Substitutions in a nanobody against a DUF4926 protein

The target is a DUF4926 domain-containing protein from Cyanophyceae.

Target sequence: MNNFKELDMVALTEDRQTTHFETGVPITLYKRQVGTIVMEYDGKAFEVEFSNNDGTTYAMETVPANQLILLHYQLVTAIA

Starting nanobody, numbered sequentially along the chain: QLQLVESGGGLVQAGGSLRLSCTASGRTRTMGWFRQGPGKEREFVALIVVGSGETYYADSVKGRFTISRDNAKNTLYLQMNSLKSEDTAVYYCAARQGYGGDPRPLGYWGKGTRVTVSS

In silico complex, binder last:
Amino acid sequence: MNNFKELDMVALTEDRQTTHFETGVPITLYKRQVGTIVMEYDGKAFEVEFSNNDGTTYAMETVPANQLILLHYQLVTAIA
Amino acid sequence: QLQLVESGGGLVQAGGSLRLSCTASGRTRTMGWFRQGPGKEREFVALIVVGSGETYYADSVKGRFTISRDNAKNTLYLQMNSLKSEDTAVYYCAARQGYGGDPRPLGYWGKGTRVTVSS
């Protein structure tokens, strides 16, 4: 079930309340917000980095596996 | 700079219990325990998200270990019950700063506290 790994692109399955990575100001991450996995905790939860288009980080969140969907940027090859 | 200091390690017989503590010098977000056994790679043990209180455990410790935090003391705990010889390791506290600081996901680590479980 939990096949996420570092550098996977993922999307949130629900909204999250958090604070801005640099300033600590309250912000909302919305369902479908896209991030990159930067650390794994035994497949249970993942650290996800959310970055602006210029590469700066606006949030870093610990997200349980069941609140993430893997995004496929490349053509998916069927697994036997 | 955020500093983490572990304590509470020691020698304990199999089946016994031990409680580890980690005091942080500043605001934290995600905090956790990791361990490194003799000749092994460091492995995840348990994690708590400050604020939400959500906790996560490695399968090897679930049901035996409980992570918790005292917000007033900025102190992380690991209650270890039903200890086994395979729990023998140096246990490290790790954390991410509340905001800003080191950009790594868990950028701050303690020096570790040794736990030895004897048969």

Every structure and binding outcome here is a computed prediction, and none comes from an experiment.

Step 1. Q: What happens when the binder takes Y99R and L106D together in its third binding loop, CDR3? A: The predicted loss is large. Binder Y99 lies against target E22, T23 and G24, and binder L106 against target M39 and Y41. The variant cannot be placed reliably, so its contacts are unknown. Charges probably suit these packing sites poorly, though the blame cannot be divided. The starting design remains the reference, the best so far, on which the next step builds.

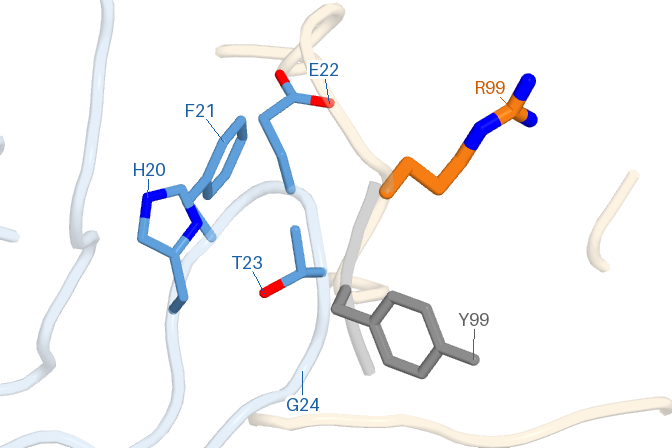
Y99R, with the variant overlaid on the earlier pose, shows the old side chain in gray, the new in orange, and target H20, F21, E22, T23 and G24 in blue. Each close-up shows one of several predicted models, with close polar atoms joined by dashes; only those that persist from model to model count as bonds in the text.

Step 2. Q: How does the binder respond to L47V, in the framework just before CDR2? A: The modelled interaction gets stronger. Leucine and valine both rest against target Y41, so the partner stays the same and the contacts alone do not explain the gain. Perhaps the shorter hydrophobic side chain fits more comfortably beside the ring. V47 is carried forward in the new reference.

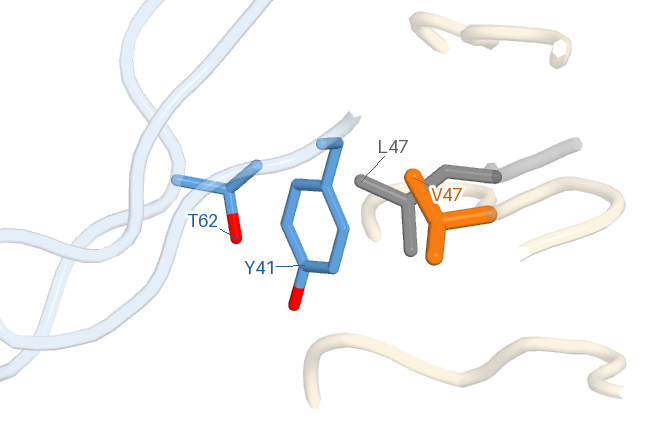
L47V is shown with target Y41 and T62.

Step 3. Q: What about R29K in CDR1, combined with D102S in CDR3? A: This pair is expected to help. In the reference, binder R29 hydrogen-bonds only to target T19, whereas K29 bonds to T18 and T19 and forms a salt bridge with E61. Binder residue 102 only grazes target F21, before and after. It is tempting to credit the lysine, but neither substitution is tested alone, and arginine makes those same contacts in the starting model. Both substitutions join the reference.

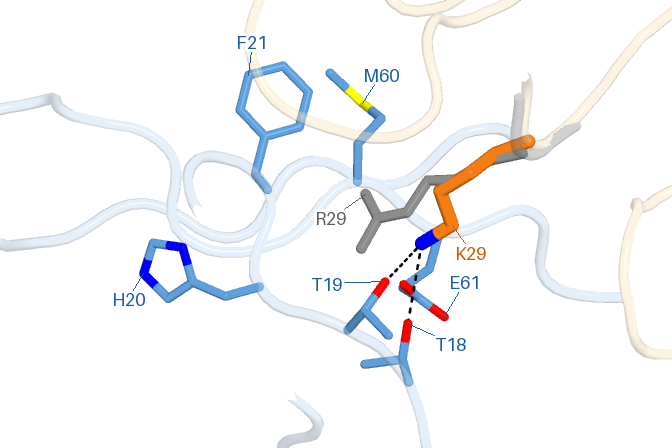
R29K appears with target residues including T18, T19 and E61.

Step 4. Q: What does Y99R do by itself? A: It brings a predicted loss. The tyrosine spans target E22, T23 and G24, while arginine contacts only T23, where it adds a hydrogen bond to the backbone. Binder K29 also loses its links to target T18 and E61. A positive charge near E22 might look attractive, yet no salt bridge appears, and the broad ring seems more useful. The reference keeps Y99.

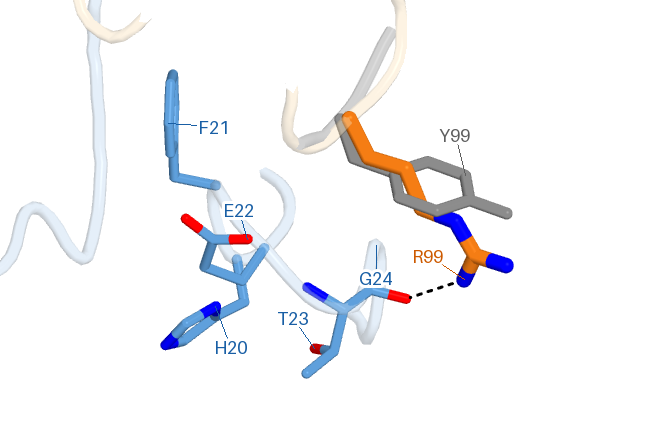
Y99R is drawn beside the target stretch from H20 to G24.

Step 5. Q: Suppose T30I in CDR1 comes with Y56H at the end of CDR2: what follows? A: The modelled interaction gets much weaker. In the reference, binder T30 hydrogen-bonds to target T62, and binder Y56 covers target K44, A45 and P64. No dependable binding arrangement emerges for the variant. The smaller, more polar histidine may cover that patch poorly, or isoleucine may crowd its site. Neither substitution is kept.

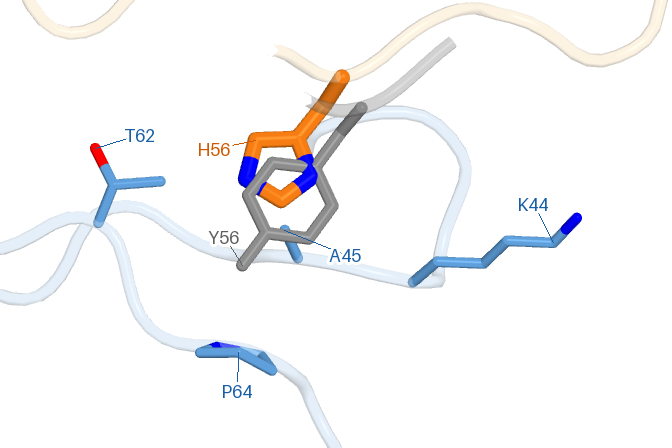
Y56H is shown with target K44, A45, T62 and P64.

Step 6. Q: How does T30V fare? A: The result is a predicted gain. The hydrogen bond from threonine to target T62 disappears, and valine makes only glancing contact with target Y41, E47 and T62. Those contacts offer no clear explanation. Valine is about the size of threonine, with a methyl in place of the hydroxyl, so possibly the old bond does not repay the cost of taking that hydroxyl out of water. V30 enters the reference.

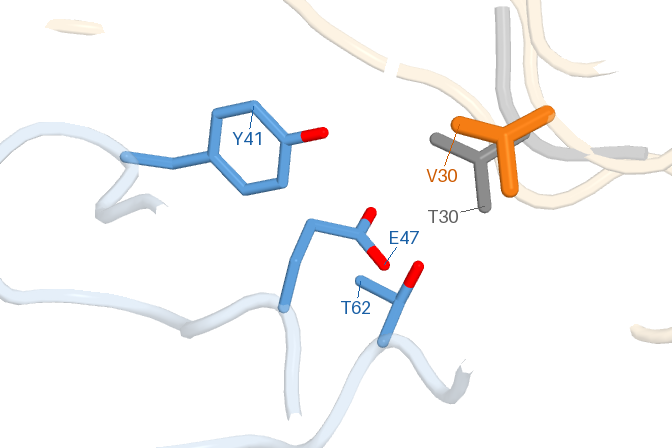
T30V appears with target Y41, E47 and T62.

Step 7. Q: What should we expect from P105I in CDR3? A: It is expected to hurt badly. Proline sits against target V38, M39, E47 and M60, and isoleucine keeps all but M60. Elsewhere, binder Y99 loses contact with target E22, and binder L106 with target Y41. Proline restricts the backbone, so these wider changes suggest that it helps hold the loop in shape. P105 stays.

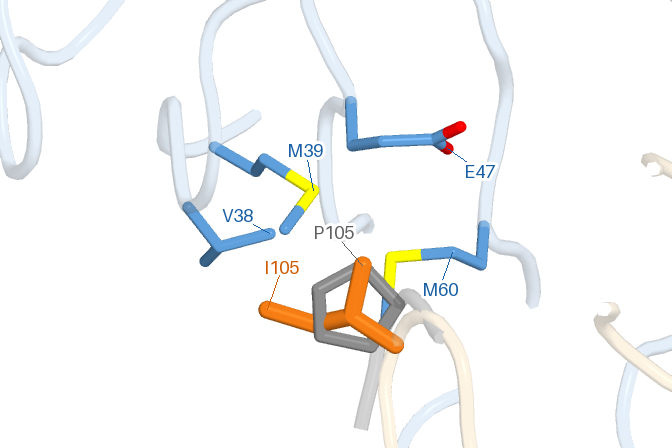
P105I is drawn with target V38, M39, E47 and M60.

Step 8. Q: Near the start of CDR3, what is the effect of R96Y? A: The modelled interaction weakens. Binder R96 forms a salt bridge with target E47, lies against target M60 and hydrogen-bonds to its backbone. With tyrosine the binder adopts a different pose, in which the ring meets target V38, M39, E49 and M60 and hydrogen-bonds to E49. These new contacts apparently do not make up for the lost charge pair and original fit. The reference retains R96.

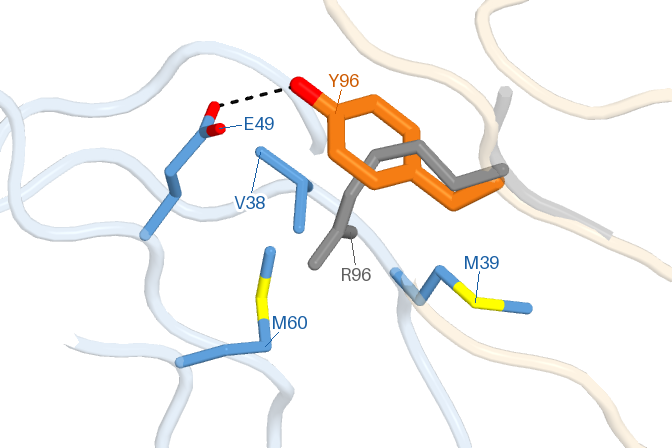
R96Y is shown with target V38, M39, E49 and M60, with the old binder overlaid on the new pose.

Step 9. Q: What comes of reversing a CDR3 charge with R104E? A: Predicted binding is essentially unchanged. Either side chain merely brushes target M60, which may be why the sign of the charge matters so little. Binder F34 loses its contact with target M39, without an evident net cost. The substitution is not adopted.

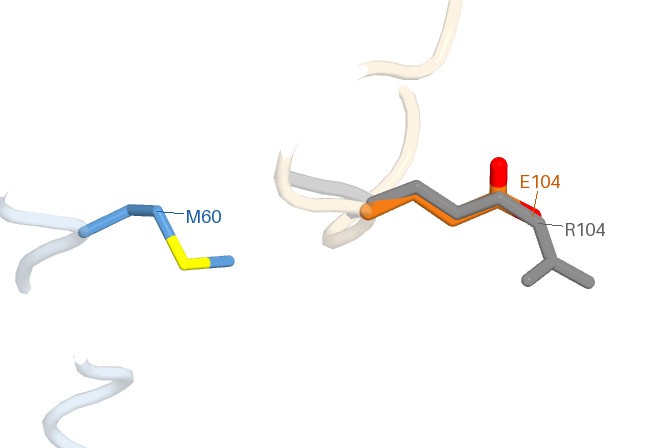
R104E appears beside target M60.

Step 10. Q: How does the binder take to Y56I? A: The substitution is expected to hurt. Tyrosine reaches target K44, A45 and P64, but isoleucine reaches only the first two. Binder K29 gains a hydrogen bond to the backbone of target T19, and binder D59 no longer sits close to the like charge of target D42. Both shifts sound favorable, which suggests that the ring's coverage matters more than they do. Y56 is retained.

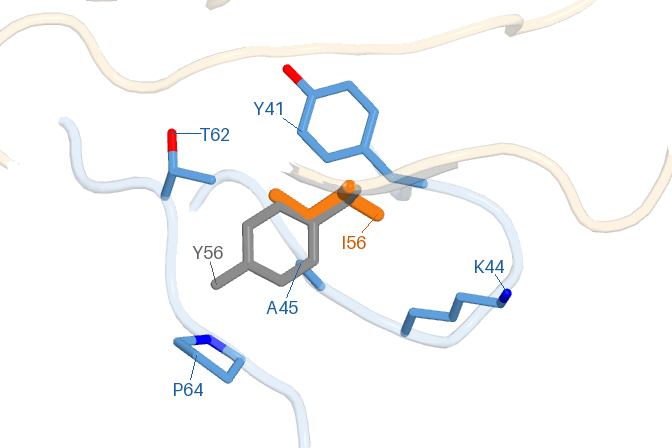
Y56I is drawn with target Y41, K44, A45, T62 and P64.

Step 11. Q: Where does P105L lead? A: It leads to a large predicted loss. Leucine touches target V38 and M39 but gives up proline's contacts with E47 and M60. With isoleucine also faring poorly, hydrophobicity alone appears insufficient here. The site probably favors proline's compact ring, its constraint on the backbone, or both. The reference is unchanged.

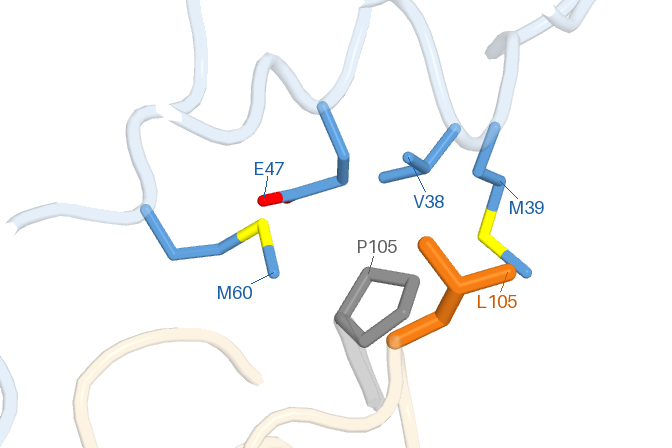
P105L is shown with target V38, M39, E47 and M60.

Step 12. Q: What happens when Y99F removes a hydroxyl from CDR3? A: The modelled interaction holds about level. Phenylalanine lies along target E22, T23 and G24 just as tyrosine does. Set beside the arginine in step 4, this suggests that the aromatic ring does the work and the hydroxyl adds little. With no clear advantage to the swap, Y99 stays.

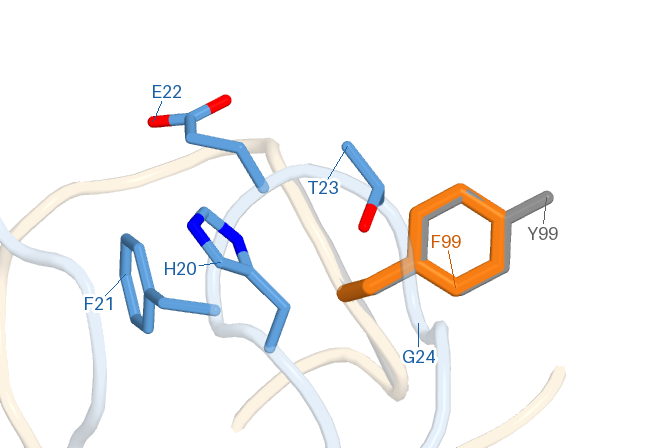
Y99F appears with target H20, F21, E22, T23 and G24.

Step 13. Q: What if R96K exchanges one positive side chain for another? A: Predicted binding falls sharply. Lysine keeps the salt bridge to target E47, along with the packing and backbone hydrogen bond at target M60, so the local contacts do not explain the loss. Farther away, binder Y56 loses target P64, and binder P105 loses target M60. Arginine's flat guanidinium group may support a geometry that lysine cannot reproduce. R96 remains.

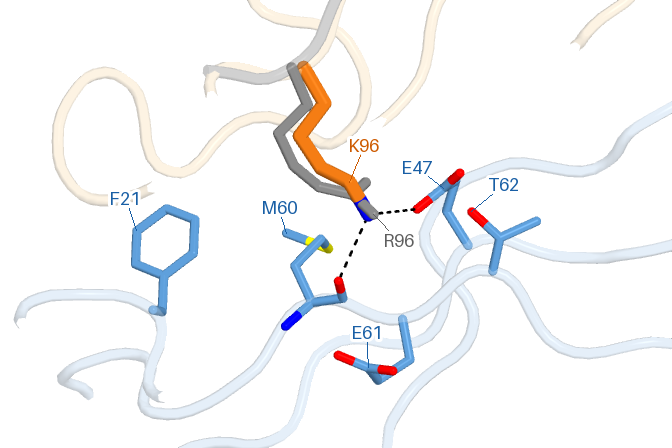
R96K is drawn with target F21, E47, M60, E61 and T62.

Step 14. Q: How do K29I and R96Y behave together? A: They are expected to hurt greatly. In the reference, binder K29 hydrogen-bonds to target T18 and pairs with E61, while binder R96 engages target E47 and M60. The variant's placement is too uncertain to assign contacts. Removing both positive partners of these glutamates is a plausible cause, although K29I is never tested alone. Both substitutions are dropped.

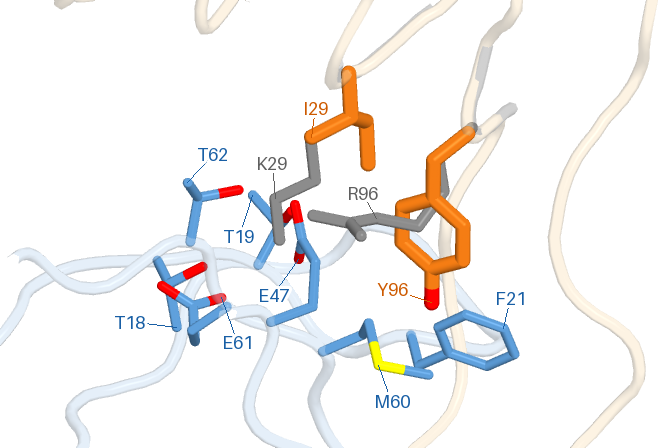
R96Y and K29I are shown with target residues including T18, E47, M60 and E61, with the variant overlaid on the earlier pose.

Step 15. Q: What results from pairing V47L with Y99Q? A: The modelled interaction becomes far weaker. Binder residue 47 still meets target Y41. Glutamine keeps tyrosine's contacts with target E22, T23 and G24 and adds hydrogen bonds to the backbone of the first two. Binder K29 gains a bond to target T19 and binder F34 gains contact with target Y41, while binder P105 loses target M60. Extra contacts evidently need not mean a predicted gain. Undoing step 2 and removing the ring may both contribute, and neither change is kept.

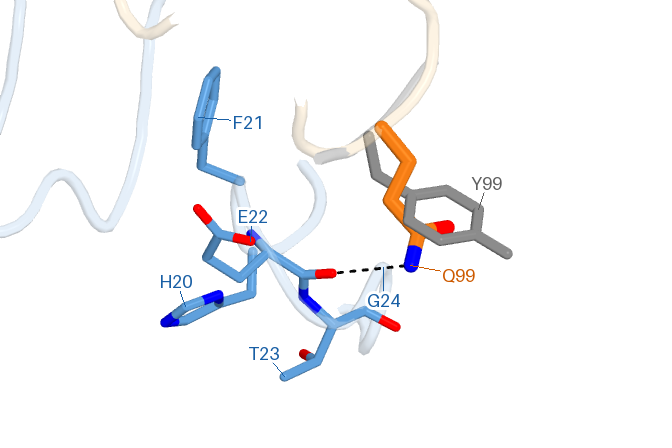
Y99Q appears beside the target stretch from H20 to G24.

Step 16. Q: What does adding a methyl group to CDR3 through G100A do? A: It produces a predicted loss. Both residues make the same backbone-to-backbone hydrogen bond with target F21, so the contacts leave the difference unexplained. Glycine can adopt backbone angles that are costly for alanine, and the loop may need that freedom here. The reference keeps G100.

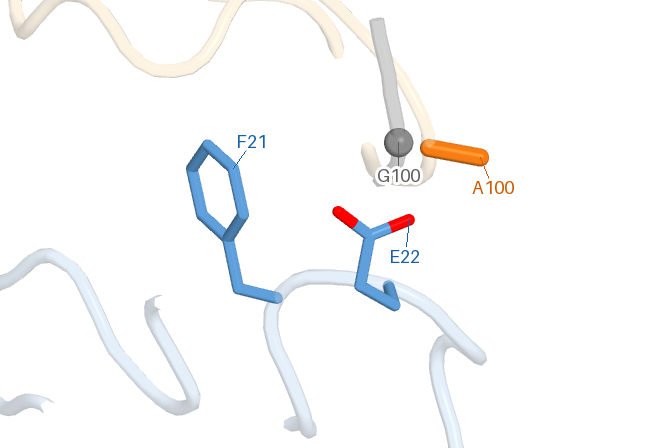
G100A is drawn with target F21 and E22.

Step 17. Q: How does P103Y, also in CDR3, turn out? A: There is no appreciable change in predicted binding. Proline only skims target F21 and M60, whereas tyrosine settles against target F21, E22 and T57 and hydrogen-bonds to E22. The added contact may be offset by lost loop rigidity, though that is conjecture. The substitution is not carried forward.

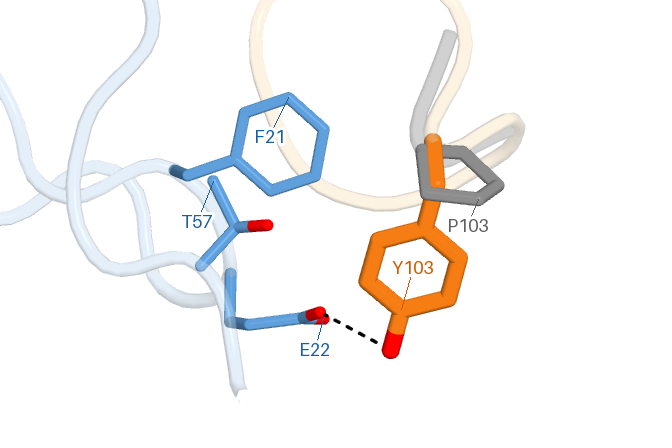
P103Y is shown with target F21, E22 and T57.

The best design overall is the reference reached at step 6, carrying R29K, T30V, L47V and D102S. It shows a large predicted gain over the start, and its interface is modelled with confidence.

Final nanobody: QLQLVESGGGLVQAGGSLRLSCTASGRTKVMGWFRQGPGKEREFVAVIVVGSGETYYADSVKGRFTISRDNAKNTLYLQMNSLKSEDTAVYYCAARQGYGGSPRPLGYWGKGTRVTVSS

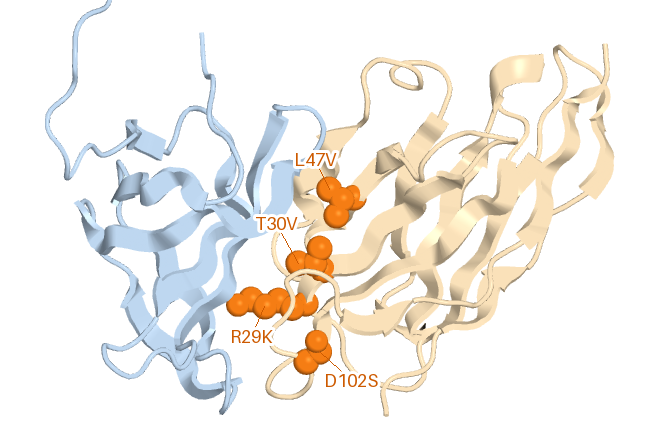
The final complex shows the target in pale blue and the binder in pale orange, with side chains that differ from the start as orange spheres.

What, then, does this target want from a binder? In CDR3, the predictions favor arginine at 96 facing target E47 and M60, and proline at 105 against target V38, M39, E47 and M60. They favor an aromatic ring at 99, either tyrosine or phenylalanine, along target E22 to G24, followed by glycine at 100 bonded to the backbone of target F21. Binder L106 covers target M39 and Y41, though its contribution is never isolated.

Outside that loop, the predictions favor tyrosine at 56 over target K44, A45 and P64, and compact valines at 30 and 47. Lysine at 29 pairs with target E61, but its predicted benefit is seen only together with binder S102. Binder F34, F44, V49 and D59 complete the interface and remain untested.

The changes to avoid, on these predictions, are lysine or tyrosine at 96, isoleucine or leucine at 105, alanine at 100, and loss of the ring at 56 or 99. Positions 103 and 104 tolerate the substitutions tried. Throughout, side-chain shape and loop geometry appear to be better guides than added hydrogen bonds or a conserved charge alone.